Mutating a nanobody against a Candida protein

The target is CIC11C00000002509 from [Candida] intermedia, possibly a single domain of that protein.

Target sequence: MDAASVRVNSTTLREFAGRIVRVVGKVESFDGASELARLNAGGPVDVLVPPGSHLEEGKIYEIIGKASVSDFKINAYSMLEVSDNTNLDVANKLATYVQKVPELFYST

Starting nanobody, numbered sequentially along its chain: QVQLQESGGGLVQAGGSLRLSCVASGRILSSDLMVWFRQAPGKERKFVAAINDKGTLYAESVKGRFTISRDNAKNTVHLQMNSLKPEDTAVYYCHSFTDDGSEHYWGKGTQVTVSS

Here is the predicted structure of the unmutated complex.
């Protein structure tokens, strides 16, 4: 397993199926019966939360979890509500631009 | 071409503070994404904080202790680091992406060492 979570958003998630990923997004909907949340992180991202967990619609969360190889849902290990002042534009650009420059992770 | 130069690193005791600066020797637009990364010995580079004209983002491990800020007139980005822990020991790198992501630049890094 790779050592750290990879920052992703909707547009980069597929490249990291099977990996531990980290996404910052706003909850658009949450279904407690299926334990499925739809987040907006530069587009839709589906998150399966642990049983008994709840994500509040309209709040921004940092999600860490394993990206499914079959349907690309994130099986969340960690769900942290972050400040409403967190800027999704910065988060999406970080996820997109940094992953396109792999030498950022391998210099030195 | 843009060159980035970090400064302000050093040795500090746990609980202390440092302020890092990153000065660009070229055009950096307010819409460009400026990012601090850090790399501990033997580890991968990790995100610390980012800023553009729309706002900021912090790694959870530094939230509430570190503050990223930008002085466009001086073409400088700062990282104020408070309540430092030995785990913050790393080389800190400044990085920039143009707004459309087409170009990017690294600094050479500045060492921060936090003793217990």
């Amino acid at each position: 397993m790779d050592a750290a979570s990879v920052r992703v958003n909707s547009t980069t998630l597929r490249e990291f199926a099977g990996r531990i990923v980290r996404v910052v997004g706003k909850v658009e909907s949450f279904d407690g019966a299926s334990e499925l949340a739809r987040l907006n992180a530069g587009g839709p991202v589906d998150v399966l939360v642990p049983p008994g967990s709840h994500l509040e619609e309209g709040k921004i969360y940092e999600i860490i979890g394993k990206a499914s190889v079959s349907d690309f849902k994130i099986n969340a290990y960690s769900m942290l509500e972050v400040s409403d002042n967190t800027n999704l534009d910065v988060a999406n650009k970080l996820a997109t631009y940094v992953q396109k420059v792999p030498e950022l992770f391998y210099s030195t | 071409q843009v060159q980035l130069q970090e400064s302000g690193g050093g040795l500090v005791q746990a609980g202390g503070s440092l302020r890092l600066s990153c000065v660009a020797s070229g055009r950096i637009l307010s819409s460009d994404l400026m990012v601090w990364f850090r790399q501990a010995p033997g580890k991968e580079r990790k995100f610390v904080a980012a800023i553009n004209d729309k706002g900021t983002l912090y790694a959870e491990s530094v939230k509430g202790r570190f503050t990223i800020s930008r002085d466009n007139a001086k073409n400088t980005v700062h990282l104020q680091m408070n309540s430092l822990k030995p785990e913050d020991t790393a080389v800190y790198y400044c990085h920039s992406f143009t707004d459309d992501g087409s170009e990017h630049y690294w600094g050479k890094g500045t060492q921060v060492t936090v003793s217990s």

All structures and binding effects here are computed predictions that only experiments could confirm.

What happens with N52→E, in the nanobody's CDR2, where asparagine hydrogen bonds to the target's D89? The mutation is expected to hurt badly, and the variant has no reliable bound pose. Glutamate probably cannot donate that hydrogen bond, and it brings a negative charge up to an aspartate. The starting design remains the baseline.

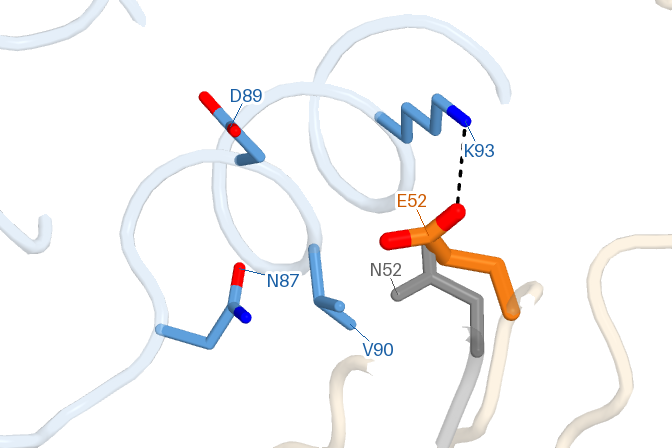
N52→E is shown near the target's N87, D89, V90 and K93, with the old side chain gray, the new one orange and target residues blue. Here and below, any dashes link polar atoms that lie close in one sampled model; the description keeps to bonds found in a majority of the models.

How does L57→F fare, given that this CDR2 leucine rests against the target's V90 and A91? It is expected to help. Phenylalanine keeps both contacts and also reaches the target's V24, T86 and L94, so the ring seems to fill a largely hydrophobic patch more completely. Elsewhere, binder R45 gains contact with target F105, while binder F37 leaves target L104. This variant becomes the baseline.

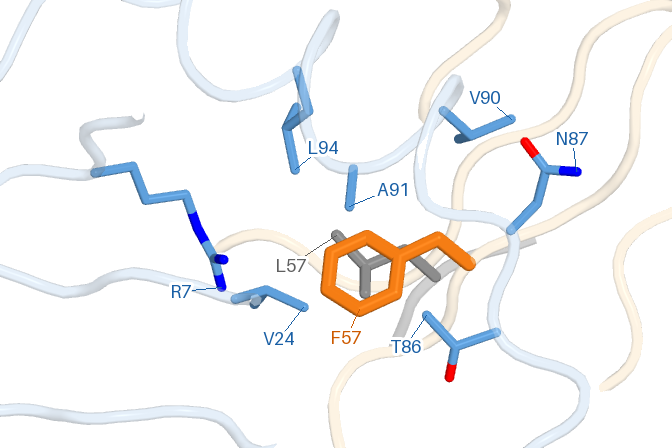
L57→F is shown with the target's V24, T86, V90, A91 and L94.

What about G55→W, at a CDR2 glycine that only grazes the target's N87 and V90? This is expected to hurt severely, and no convincing complex emerges. The loop may have no room for an indole ring, or may need a backbone shape that glycine adopts most easily. G55 stays.

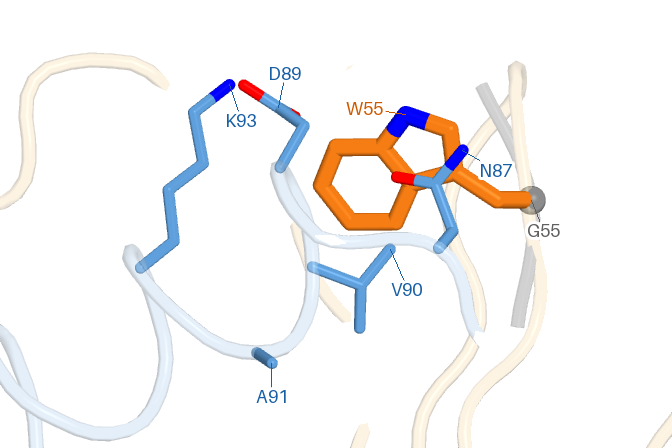
G55→W is overlaid on the baseline pose near the target's N87, D89 and V90.

What does L33→M do in CDR1, where leucine lies against the target's V90, K93 and Y97? It is expected to hurt a great deal. Methionine keeps K93 and Y97 but trades V90 for L94, and binder V35, F37 and R45 lose contact with target L94, V98 and F105, respectively. A flexible, unbranched chain may support the surrounding packing less well. The baseline keeps leucine.

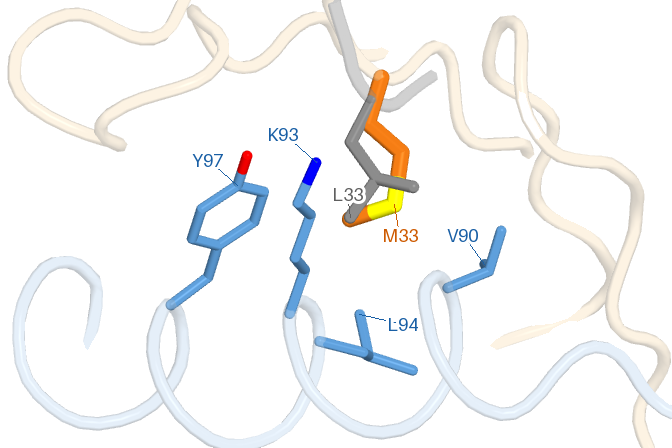
L33→M is shown with the target's V90, K93, L94 and Y97.

And L33→I, which puts an isomer in place of that same leucine? This is expected to hurt, so it is set aside. Isoleucine still touches the target's K93 and Y97 but loses V90, and the pose shifts. Binder V35 leaves target L94, while binder F37 moves from target V98 and F105 to V101, E103 and L104. Branching closer to the backbone probably changes the fit, suggesting that shape matters here alongside hydrophobicity.

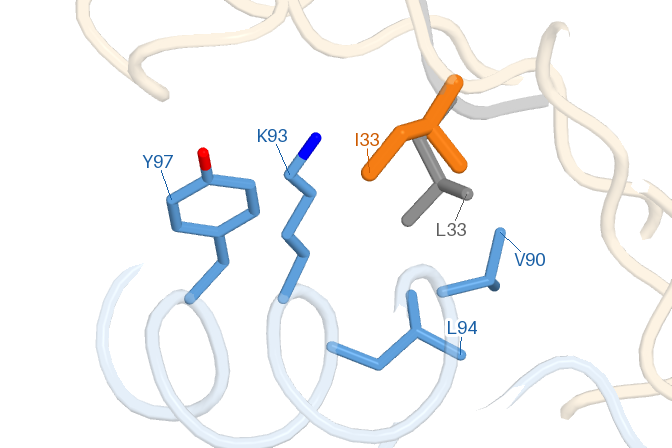
L33→I is shown beside the target's V90, K93, L94 and Y97.

Where does A50→F lead, at a CDR2 alanine in light contact with the target's V90? It is expected to hurt greatly, leaving no dependable pose. The space that holds a methyl group is probably too tight for a ring, so light contact need not mean spare room. Alanine is retained.

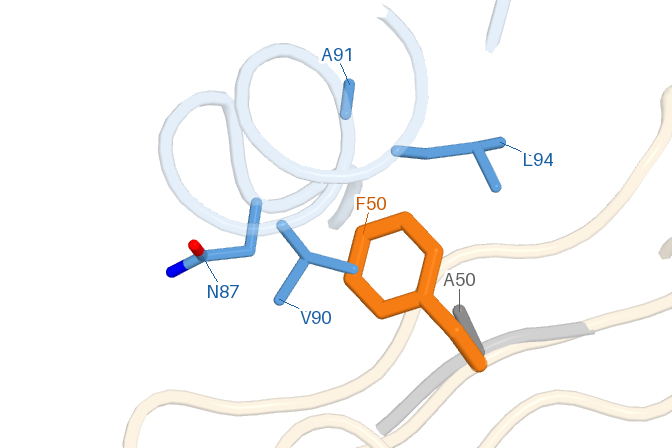
A50→F is overlaid on the baseline pose near the target's V90, A91 and L94.

What follows from L33→K, which places a positive charge where leucine meets the target's V90, K93 and Y97? The mutation is expected to hurt badly and is dropped. No trustworthy pose is found, plausibly because lysine is costly to bury in this packing and would sit near the like charge of target K93.

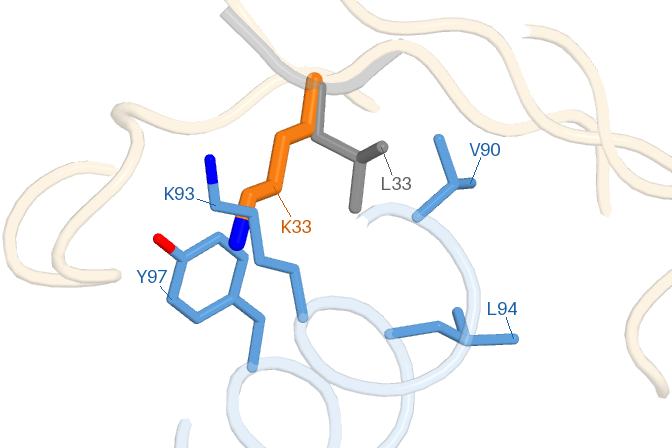
L33→K is overlaid on the baseline pose among the target's V90, K93, L94 and Y97.

How does H104→S compare, given that this CDR3 histidine leans on the target's V101? It is expected to hurt. Serine only brushes that valine, probably being too short to cover it. Binder F37 gains target L104, but both F37 and R45 lose target F105, and binder L33 loses target V90. Histidine stays.

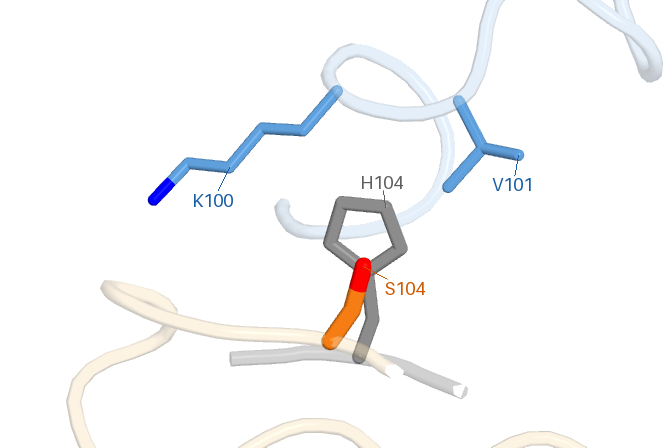
H104→S is shown with the target's K100 and V101.

What is the effect of F97→R, at the CDR3 phenylalanine that sits against the target's Y97? It is expected to hurt severely, with no credible bound arrangement. The variant gives up packing between two aromatic rings and adds a positive charge near the target's K100, either of which could be responsible. The baseline is unchanged.

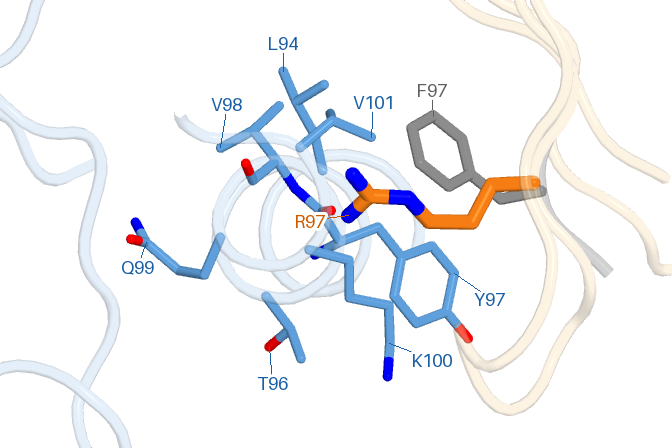
F97→R is overlaid on the baseline pose near the target's T96, Y97 and K100.

What about G101→E, at a CDR3 glycine that makes a backbone hydrogen bond to the target's K100? This one is expected to help. The glutamate itself only skims the target's T96 and K100, and the backbone bond is gone. Around the target's Y97, binder F37 gains packing and H95 gains both packing and a hydrogen bond, while binder L33 loses its contact and D99 its backbone bond. Binder F47 also leaves target R7. A negative charge near K100 or a resettled loop might contribute, but the contacts give no clear explanation. The baseline now carries L57→F/G101→E.

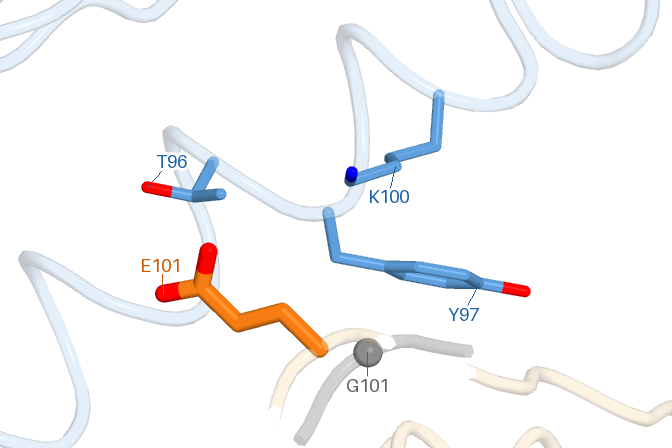
G101→E is shown with the target's T96, Y97 and K100.

What comes of V35→F, at a CDR1 valine that just reaches the target's L94? It is expected to hurt greatly, and the model finds no reliable pose. The ring probably crowds the space between the nanobody and the target's helix. Valine is kept.

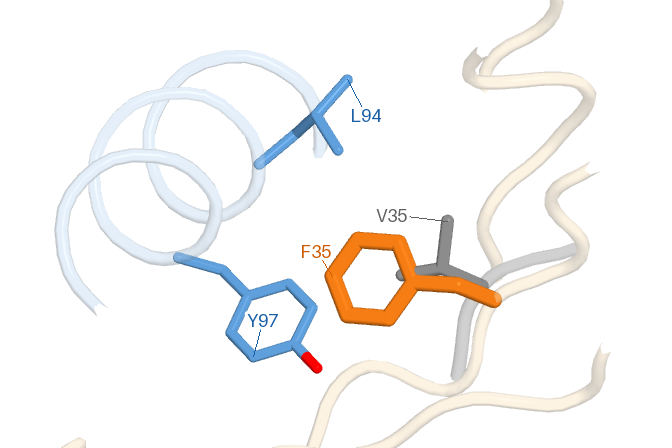
V35→F is overlaid on the baseline pose beside the target's L94 and Y97.

How does L33→D do, now that this leucine touches the target's V90 and K93? It too is expected to hurt badly, without a convincing pose. Although aspartate could in principle pair with K93, leucine probably serves by covering V90 and the hydrocarbon stem of the lysine, which a short charged group does poorly. L33 remains.

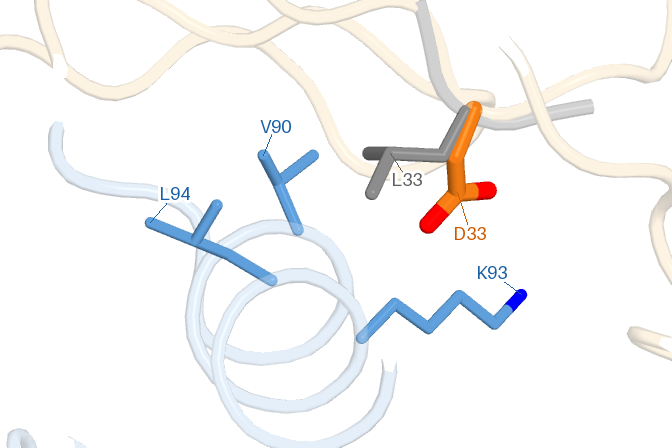
L33→D is overlaid on the baseline pose near the target's V90, K93 and L94.

What happens with D99→S, where the CDR3 aspartate forms a salt bridge with the target's K93? The change is expected to hurt a great deal. Serine makes no lasting contact with the target, and binder F37 loses target L94. The charge pair appears to be an important anchor that a neutral hydroxyl cannot replace, so D99 stays.

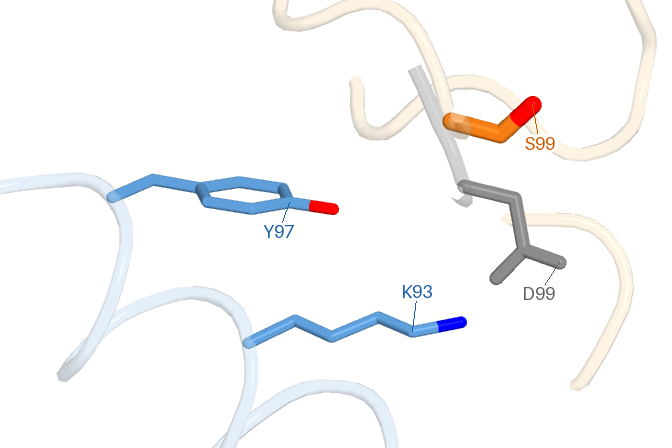
D99→S is shown with the target's K93 and Y97.

And F57→W, at the CDR2 ring that contacts the target's V24, T86, V90, A91 and L94? It is expected to hurt severely, and no dependable complex forms in the model. The patch seems to have a size limit, with leucine leaving some space, phenylalanine filling it and tryptophan exceeding it. The baseline keeps F57.

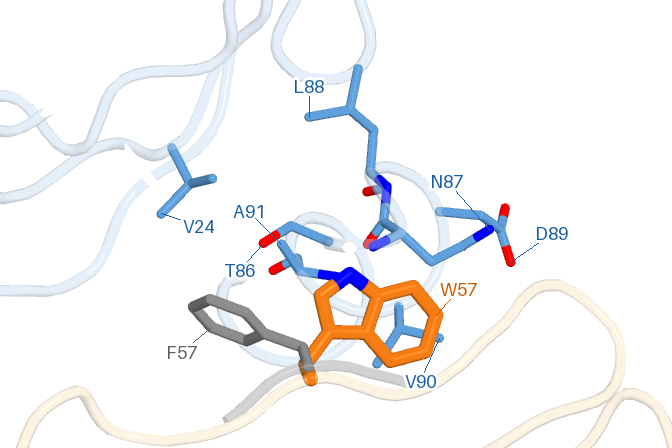
F57→W is overlaid on the baseline pose among the target's V24, T86, V90 and A91.

What does F97→Y do, adding a hydroxyl to the binder ring that now touches the target's T96, Y97 and K100? It is expected to hurt. Tyrosine keeps target Y97 and K100 but loses T96. Binder E101 gains a salt bridge with target K100 and F37 gains target L104, yet binder L33, F37 and E44 lose target V90, L94 and F105, respectively. Taken with the arginine result, this suggests a preference for a nonpolar ring, and phenylalanine is retained.

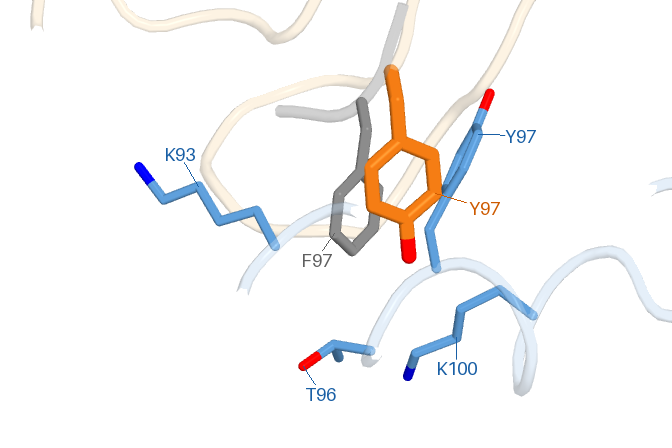
F97→Y is shown with the target's K93, T96, Y97 and K100.

How does V35→I fare, adding one carbon to the valine that lightly touches the target's L94? It is expected to hurt greatly and is not kept. Isoleucine meets the target's Y97, but binder F37 loses target L94 and binder W106 loses target V101. As with phenylalanine here, extra bulk probably disturbs the neighboring packing.

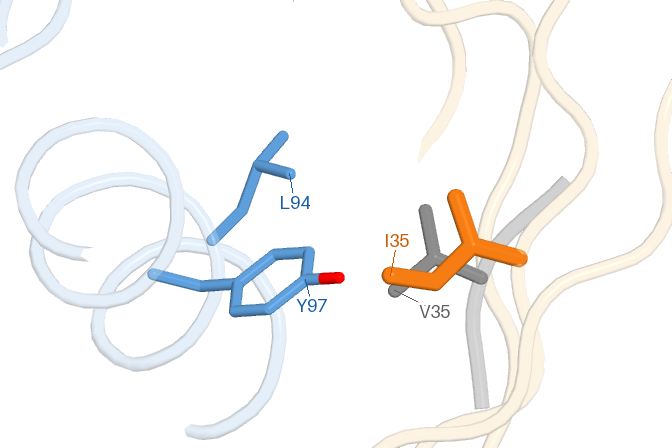
V35→I is shown beside the target's L94 and Y97.

The best design overall carries L57→F/G101→E. It is predicted to be a large improvement on the start, although its modelled interface is only moderately confident.

Final nanobody: QVQLQESGGGLVQAGGSLRLSCVASGRILSSDLMVWFRQAPGKERKFVAAINDKGTFYAESVKGRFTISRDNAKNTVHLQMNSLKPEDTAVYYCHSFTDDESEHYWGKGTQVTVSS

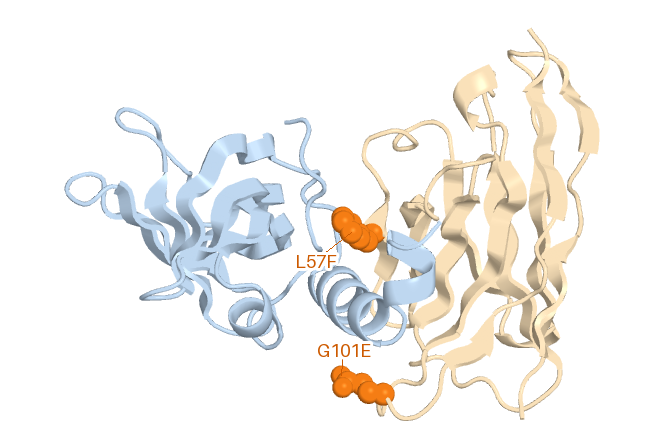
The whole final complex is shown with the target pale blue, the binder pale orange and the side chains that differ from the start as orange spheres.

The predictions favor a binder that closely covers the target's helical surface from D89 to F105. They favor phenylalanine at binder 57 for the patch around target V24, V90, A91 and L94, leucine at binder 33 against target V90 and K93, and phenylalanine at binder 97 against target Y97. Among polar contacts, they favor a neutral hydrogen bond donor at binder 52 for target D89 and an acid at binder 99 for target K93. Histidine is preferred to serine at binder 104, and glutamate to glycine at binder 101, the latter for uncertain reasons.

Binder F37, E44, R45, F47, H95 and W106 contact the stretch from target L94 to F105, and the backbones of binder K54 and T56 hydrogen bond to target N87, but none of these was varied. The predictions argue against added bulk at binder 35, 50 and 55, tryptophan at 57, an acid at 52, charge or altered shape at 33, and polar groups at 97.